Target, the UPF0102 protein COMX_03425 from Commensalibacter: MKNSNQKLGMFAYHKGLSAENIVANYLIKQQWNILHKRFHNPYGEIDLIAKKENLLLFVEVKARKKMNDALAAISLHQQKRLLKAASYYLEYHYPEIENVRFDLIAIDQLGQIEHFENIILTEN

Starting design, a minibinder of 93 residues: MDAFDDLGDDGIRGSVEDLRIEVSFLREQGLSDARKLDELRSIARRLARLMRHKGYSDEEIEAVLERAEEIKTPDDLIAYVSREMDEFERRIR

Predicted complex (target, then binder):
């Protein structure tokens, strides 16, 4: 995986590693269990699904040239699609779960990560 | 009416594929044995819900869940849950 000239952002860009894989490794180091990458269902796609104890996490991953662009990354339309896809997964797998959260994780070309928690407020 | 009735048999087959993917990631992530066992038992419970929707008896479902609790090594529980998923798919075809 490493080479002698590795720069984290350059490595990810040139090796073709997906932003999802880099973010999944970040979450694994924080003790999340990754359930799915690029989860698809009839209502859309979720970049990552992860679980930690009783909290189920749905993650939107954003690869940006510069970090300041990430804050404008998820439109209302994208939020609705994410909610529908997540609802489908929840209904089949976790119909009684109490704790669900939606996060945005941005990664730039230098491999710097910013983690924005709870970007879609649900009042369950 | 519940979510399984609204989404139909394609949703059930998709849900089994979701569980297979979760088992595959679980093998790769380097979790402790205790955490792997917890997650595999969660997978067994979610499979049991699909089995109930497809008309399995309470006795059949209880047997699966009891066996999942009895198995104490992750590799053995992976093999068991995988076999139960295979049998479920054959039965609902």
């Amino acid at each position: 995986m490493k080479n002698s000239n590795q720069k984290l952002g350059m490595f990810a860009y040139h090796k073709g590693l997906s932003a999802e894989n880099i973010v999944a490794n970040y979450l694994i180091k924080q003790q999340w269990n990754i359930l799915h990458k690029r989860f698809h269902n009839p209502y859309g796609e979720i970049d990552l699904i992860a679980k930690k104890e009783n909290l189920l996490l749905f993650v939107e991953v954003k690869a940006r040239k510069k970090m300041n662009d990430a804050l404008a990354a998820i439109s209302l339309h994208q939020q609705k699609r994410l909610l529908k896809a997540a609802s489908y997964y929840l209904e089949y797998h976790y119909p009684e779960i109490e704790n669900v959260r939606f996060d945005l994780i941005a990664i730039d070309q230098l491999g710097q990560i910013e983690h924005f928690e709870n970007i879609i407020l649900t009042e369950n | 009416m519940d979510a399984f009735d609204d989404l139909g048999d394609d949703g059930i087959r998709g849900s089994v594929e979701d569980l297979r993917i979760e088992v595959s990631f679980l093998r790769e992530q380097g979790l402790s044995d205790a955490r792997k066992l917890d997650e595999l038992r969660s997978i067994a419970r979610r499979l049991a819900r699909l089995m109930r929707h497809k008309g399995y008896s309470d006795e059949e479902i209880e047997a699966v869940l009891e066996r999942a609790e009895e198995i104490k090594t992750p590799d053995d529980l992976i093999a068991y849950v995988s076999r139960e998923m295979d049998e479920f798919e054959r039965r609902i075809r």

The site spanned two parts of the target. One was a mostly strand surface that included Asn33, Ile34, Leu35, His36, Phe39 and Lys51. The other was a helix bearing Tyr89, Glu91, Tyr92 and His93, followed by a loop with Tyr94 and Pro95. The binder met them with its first two helices and the adjoining loops. All structures and binding outcomes described here were computed, and none was measured. Each round made one mutation in the incumbent, the best design up to that point.

## Round 1: Arg49 to Phe

Arg49, in the binder's second helix, rested against target Pro95 and was mutated to Phe. Predicted binding worsened sharply, and the starting design remained the incumbent. The variant could not be placed reliably on the target, so its contacts were unknown. Aromatic rings often stack well on proline, but this position may have depended on the charge or flexibility of arginine.

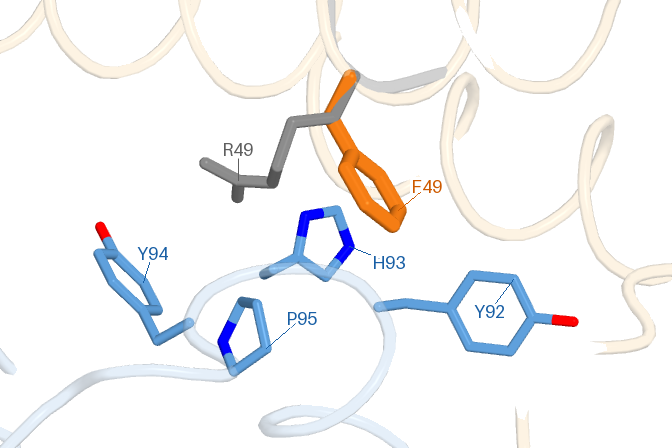
Binder Arg49 to Phe, with the old side chain in gray, the new one in orange and target Tyr92, His93, Tyr94 and Pro95 in blue. The close-ups each come from a single predicted structure, whose polar contacts are dashed; the text follows the consensus of the predictions, so the two can differ.

## Round 2: Arg49 to Tyr

The same binder arginine beside target Pro95 was mutated to Tyr. The computed outcome for engagement of the target was a large loss, and Arg49 stayed. Again no dependable complex emerged. A hydroxyl on the ring was apparently no substitute for a long, positively charged side chain.

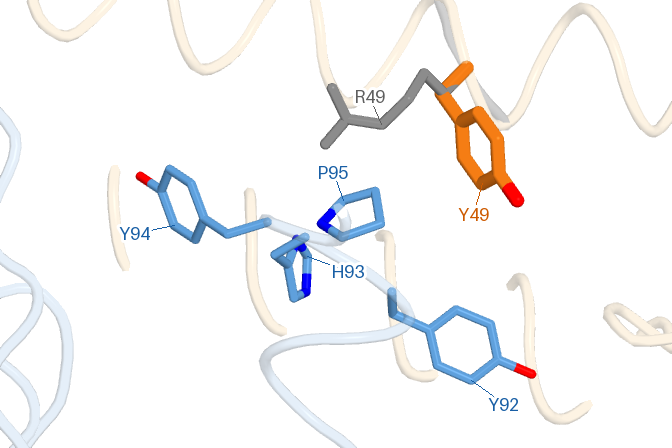
Binder Arg49 to Tyr, shown with target Tyr92, His93, Tyr94 and Pro95.

## Round 3: Ser15 to Leu

Ser15, in the binder's first helix, touched target Tyr92 and was mutated to Leu. The variant was predicted to bind far more tightly than the incumbent and replaced it. Leu15 lay against both Tyr92 and His93, while binder Ala3 and Glu39 lost their packing with target Glu91 and Asn33, respectively. The larger, nonpolar side chain probably covered ring surfaces that serine had left exposed, and leucine also suits a helix better.

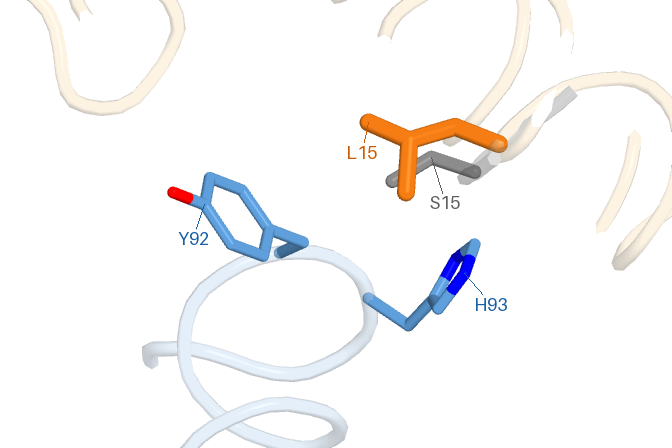
Binder Ser15 to Leu, shown with target Tyr92 and His93.

## Round 4: Glu22 to Lys

Glu22, in the binder's first helix, sat against target Leu35 and His36 and hydrogen-bonded to His36 and Tyr89. Its mutation to Lys was strongly unfavorable for predicted binding and was dropped. No trustworthy binding arrangement was found. Lysine reverses the charge and cannot accept hydrogen bonds, which likely left His36 and Tyr89 without a suitable partner.

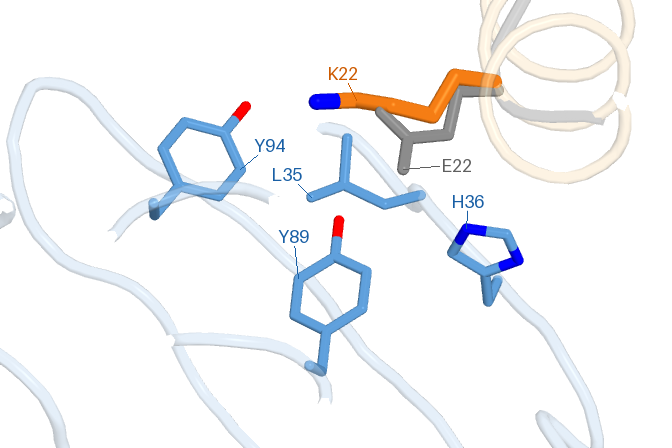
Binder Glu22 to Lys, shown with target Leu35, His36, Tyr89 and Tyr94.

## Round 5: Arg46 to Phe

Arg46, in the binder's second helix, met target His93 and Tyr94 through both packing and hydrogen bonds. With its mutation to Phe, modelled binding worsened greatly, and the incumbent stood. The variant's position on the target was uncertain. A phenyl ring could in principle pack against these aromatic residues, but it cannot supply arginine's hydrogen bonds, a plausible cause of the loss.

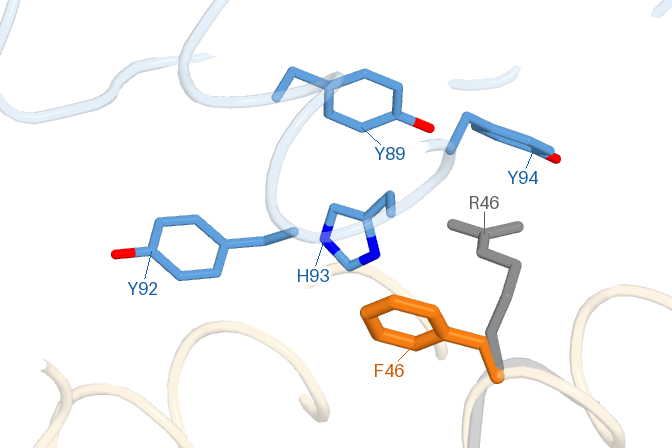
Binder Arg46 to Phe, shown with target Tyr89, Tyr92, His93 and Tyr94.

## Round 6: Leu7 to Phe

Leu7, in the binder's N-terminal loop, leaned on target Tyr92 and was mutated to Phe. The result was a large loss in predicted engagement, so Leu7 was kept. Phe7 still touched Tyr92, and the contacts did not explain the decline. The rigid ring may simply have fitted the space less well.

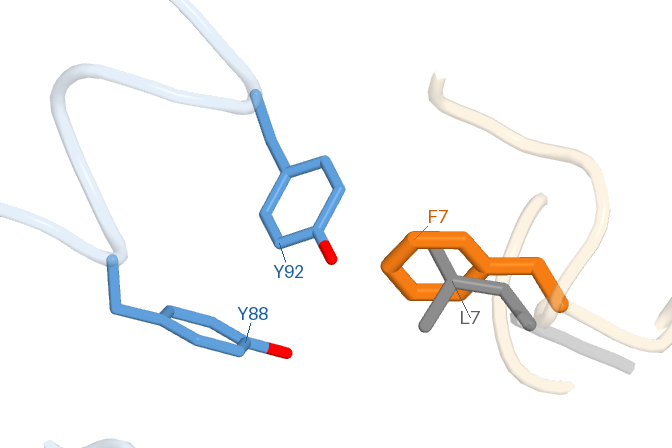
Binder Leu7 to Phe, shown with target Tyr88 and Tyr92.

## Round 7: Glu22 to Gln

Binder Glu22, the hydrogen-bond partner of target His36 and Tyr89, was mutated to Gln. This variant was expected to bind much less tightly than the incumbent and was set aside.

Gln22 kept only the contact with target Leu35. Binder Asp18 also stopped packing against target His36, and binder Arg35 lost its bond to the backbone of target Gln31. New hydrogen bonds, from the binder's Ala3 backbone to target Tyr92 and from binder Glu39 to target Asn33, did not compensate. Because glutamine is nearly the same size as glutamate, the charged carboxylate itself seemed to be what mattered.

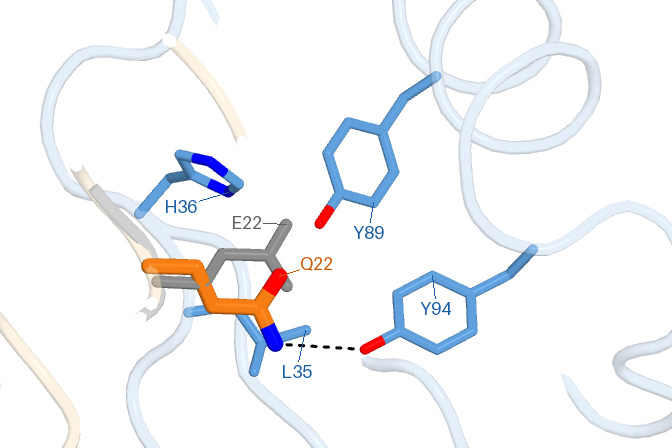
Binder Glu22 to Gln, shown with target Leu35, His36, Tyr89 and Tyr94.

## Round 8: Gln29 to Phe

Gln29, in the loop after the binder's first helix, touched target Ile28, Asn33 and Ile34, with hydrogen bonds to Asn33 and the Ile34 backbone. Its mutation to Phe was highly unfavorable for computed binding and was not retained. Phe29 lay against both isoleucines but made no hydrogen bonds and no longer touched Asn33. Nonpolar contact alone apparently could not replace polar pairing with the strand.

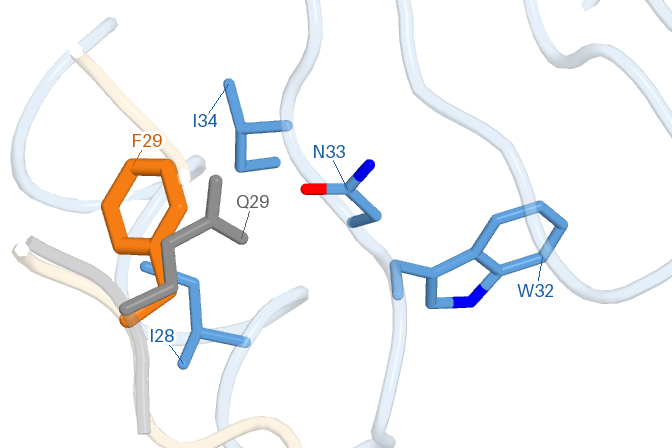
Binder Gln29 to Phe, shown with target Ile28, Trp32, Asn33 and Ile34.

## Round 9: Asp18 to Tyr

Asp18, in the binder's first helix, nestled among target His36, Phe39 and His93 and hydrogen-bonded to His93. On its mutation to Tyr, predicted binding fell steeply, and Asp18 stayed. No reliable placement resulted. A short acidic group probably suited the space between the histidines, where a bulky neutral ring could crowd its neighbors.

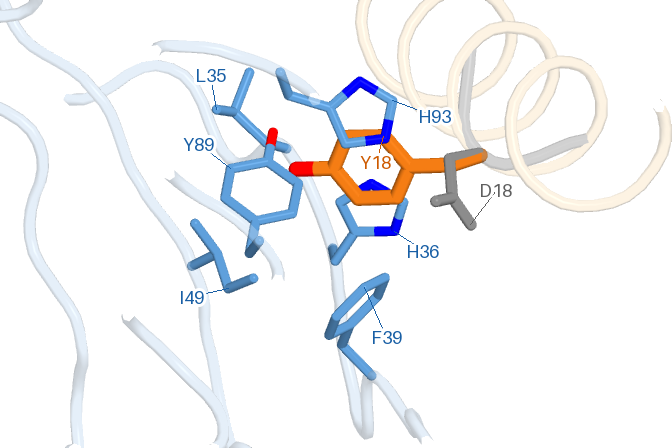
Binder Asp18 to Tyr, shown with target residues including His36, Phe39, Tyr89 and His93.

## Round 10: Arg46 to Lys

Binder Arg46, hydrogen-bonded to target His93 and Tyr94, was mutated to Lys. The modelled outcome was a large loss of engagement, and the incumbent was unchanged. The complex was too uncertain for contacts to be assigned. Since lysine preserved the charge, the position seemed to need arginine's flat guanidinium group, which reaches farther and donates hydrogen bonds across a wider span.

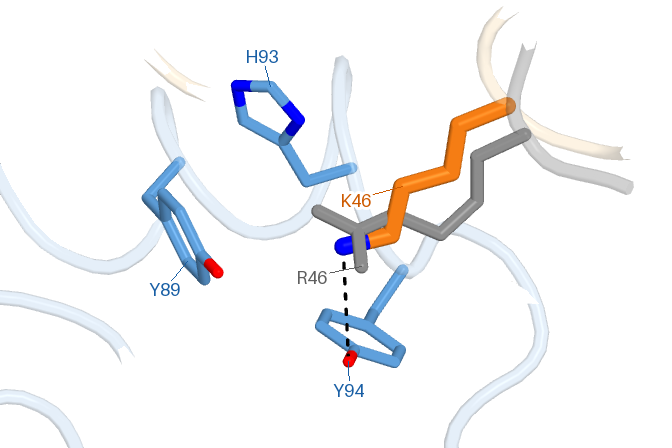
Binder Arg46 to Lys, shown with target Tyr89, His93 and Tyr94.

## Round 11: Ala3 to Glu

Ala3, in the binder's N-terminal loop, only grazed target Glu91 and Tyr92 and was mutated to Glu. The variant was predicted to bind far less tightly than the incumbent and was discarded. Glu3 made similarly faint contact, while binder Arg35 lost its hydrogen bond to the backbone of target Gln31. Repulsion from Glu91 was a possible cause, although the local contacts gave no clear explanation.

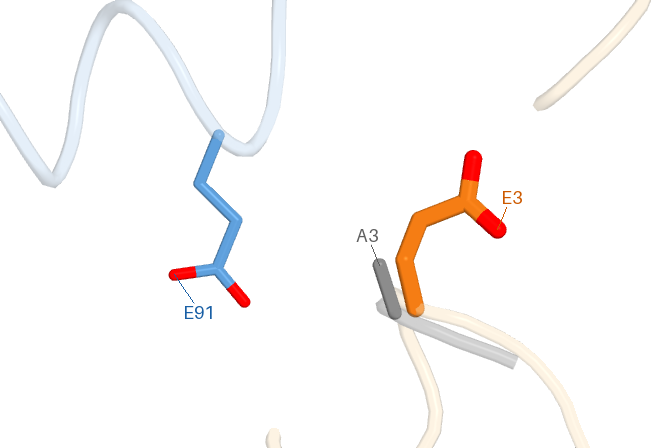
Binder Ala3 to Glu, shown with target Glu91.

## Round 12: Ser42 to Asp

Ser42, in the binder's second helix, scarcely reached target Tyr94. Its mutation to Asp was favorable for predicted binding, and the new incumbent carried both Leu15 and Asp42. The aspartate lay against Tyr94 and formed a hydrogen bond with it. Its extra length probably closed the gap, and a carboxylate is a good acceptor for a tyrosine hydroxyl.

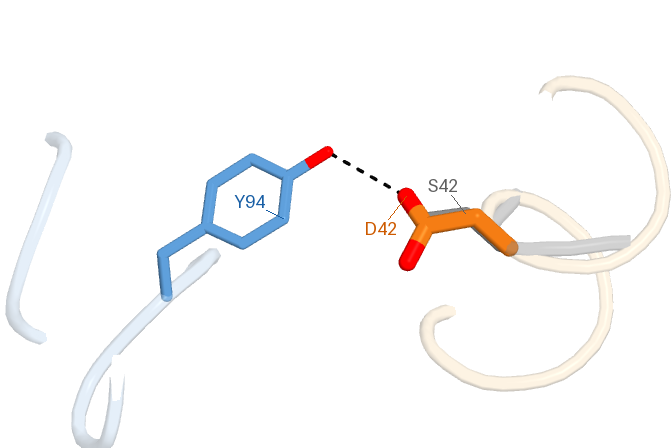
Binder Ser42 to Asp, shown with target Tyr94.

## Round 13: Arg49 to Ile

In this incumbent, binder Arg49 touched target Pro95 and also hydrogen-bonded to the backbone of target Tyr92. With its mutation to Ile, computed binding worsened severely, and the arginine was retained. The variant had no well-defined place on the target. Isoleucine is short and its side chain cannot bond to a backbone carbonyl. Together with the Phe and Tyr variants, this suggested that a hydrophobic partner for Pro95 was not enough.

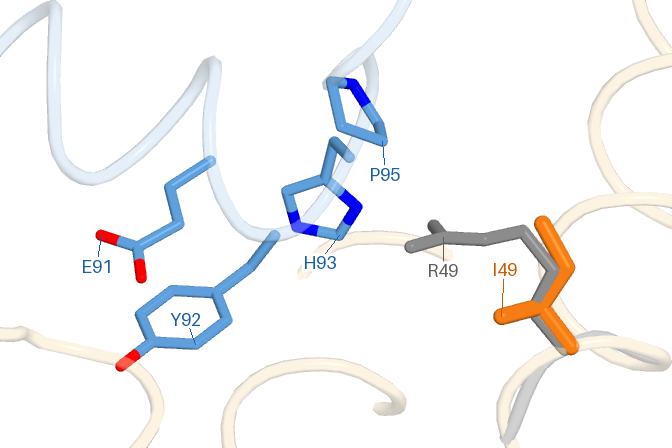
Binder Arg49 to Ile, shown with target Glu91, Tyr92, His93 and Pro95.

## Round 14: Leu15 to His

Binder Leu15, which covered target Tyr92 and His93, was mutated to His. The outcome was a large loss in expected engagement, and Leu15 stayed. His15 touched target Tyr88 and Tyr92 but not His93. Binder Arg49 also left target Pro95 and moved its backbone hydrogen bond from Tyr92 to His93. The flat, polar imidazole seemed to fit this patch less well than leucine did.

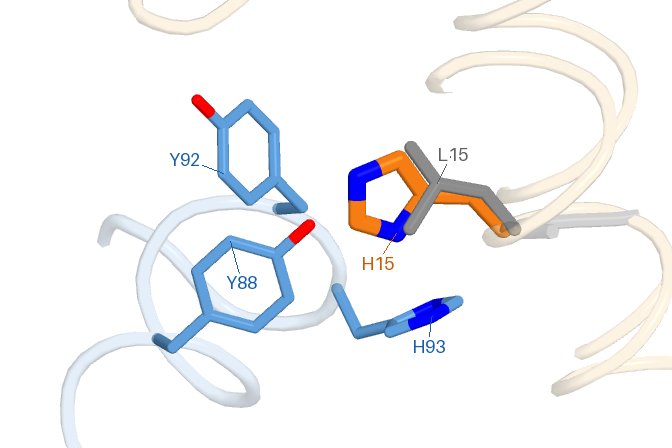
Binder Leu15 to His, shown with target Tyr88, Tyr92 and His93.

## Round 15: Glu22 to Trp

Binder Glu22, still touching target Leu35 and bridging His36 and Tyr89, was mutated to Trp. The modelled complex was much weaker than the incumbent's, and the mutation was rejected. No credible docked arrangement was obtained. Tryptophan removed the carboxylate, and its bulk may have added crowding in the middle of the site.

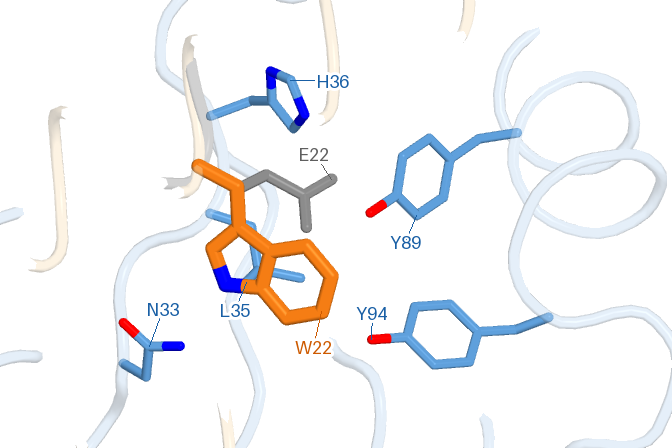
Binder Glu22 to Trp, shown with target Asn33, Leu35, His36, Tyr89 and Tyr94.

## Round 16: Glu22 to Tyr

The same binder glutamate, bonded to target His36 and Tyr89, was mutated to Tyr. The effect on predicted binding was strongly unfavorable, and Glu22 remained. The variant's contacts could not be established. Tyrosine can form hydrogen bonds, but its hydroxyl is neutral and lies farther from the backbone. As with Lys, Gln and Trp, the missing carboxylate was the simplest explanation.

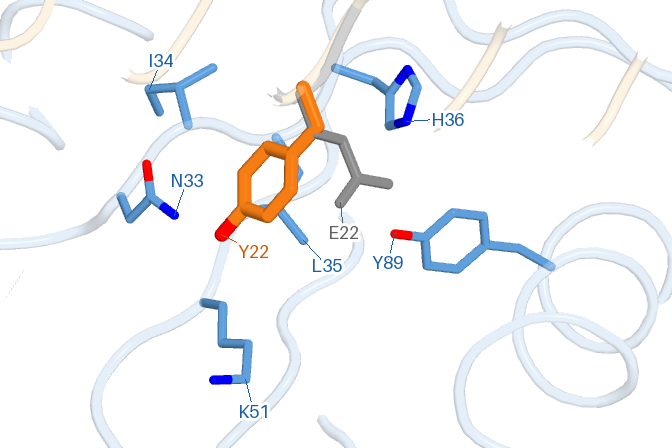
Binder Glu22 to Tyr, shown with target residues including Leu35, His36, Lys51 and Tyr89.

## Round 17: Phe25 to Asn

Phe25, in the binder's first helix, lay across target Leu35, His36 and Lys37 and was mutated to Asn. Predicted binding improved, and Asn25 joined Leu15 and Asp42 in the incumbent. The ring's packing gave way to a hydrogen bond with the Leu35 backbone, and binder Leu31 gained contact with target Gln31. Accessible backbone groups along this strand probably made a small amide a better partner than a large hydrophobic ring.

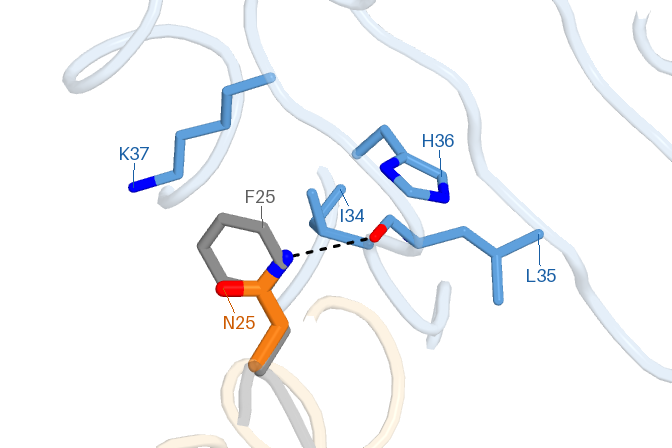
Binder Phe25 to Asn, shown with target Ile34, Leu35, His36 and Lys37.

## Round 18: Leu15 to Asn

Binder Leu15, seated against target Tyr92 and His93, was mutated to Asn. The computed outcome was a large loss of engagement, and the incumbent held. The variant could not be positioned with any certainty. Asparagine is close to leucine in shape but polar, so this result, like those for Ser and His, pointed to a need for nonpolar surface here.

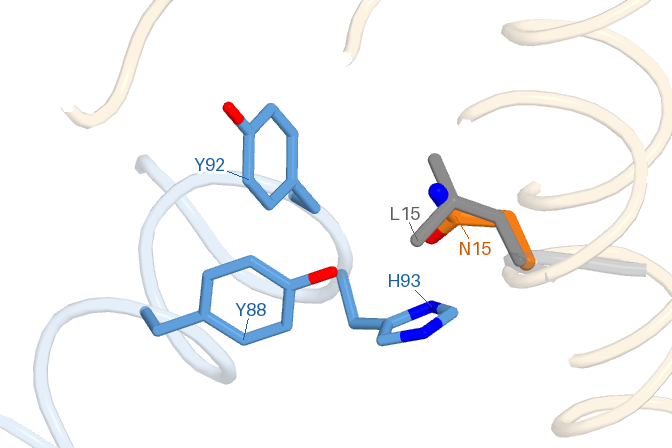
Binder Leu15 to Asn, shown with target Tyr88, Tyr92 and His93.

## The best design and what the target favors

The best design overall was the incumbent from round 17, which combined Ser15 to Leu, Phe25 to Asn and Ser42 to Asp. It was predicted to bind far better than the starting design, and its interface was modelled with confidence.

Final design: MDAFDDLGDDGIRGLVEDLRIEVSNLREQGLSDARKLDELRDIARRLARLMRHKGYSDEEIEAVLERAEEIKTPDDLIAYVSREMDEFERRIR

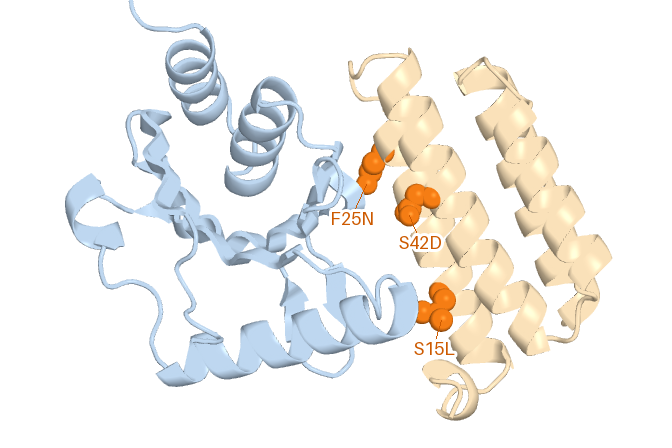
The whole final complex, with the target in pale blue, the binder in pale orange and the side chains that differ from the start as orange spheres.

On the binder's first helix, the predictions favored nonpolar leucine at position 15, against target Tyr92 and His93. They also favored carboxylates at positions 18 and 22, serving target His93, His36 and Tyr89. Along the target strand from Asn33 to Leu35, amides that bonded to the backbone were preferred to phenylalanine at binder positions 25 and 29. On the second helix, the preferred residues were aspartate at position 42, paired with target Tyr94, and arginines at 46 and 49, facing the stretch from Tyr92 to Pro95. Binder Phe4, Leu19, Ile21, Leu31, Arg35 and Glu39 also made contact, the last through a salt bridge with target Lys51, but they were never varied.

The predictions disfavored polar side chains at binder position 15, glutamate at position 3 near target Glu91, and even the conservative exchanges Glu22 to Gln and Arg46 to Lys. Although the site was rich in aromatic residues, every Phe, Tyr or Trp introduced at binder positions 7, 18, 22, 29, 46 or 49 greatly weakened predicted binding. The favored binder combined compact nonpolar packing around Tyr92 and His93 with polar side chains whose length and charge matched their hydrogen-bond partners.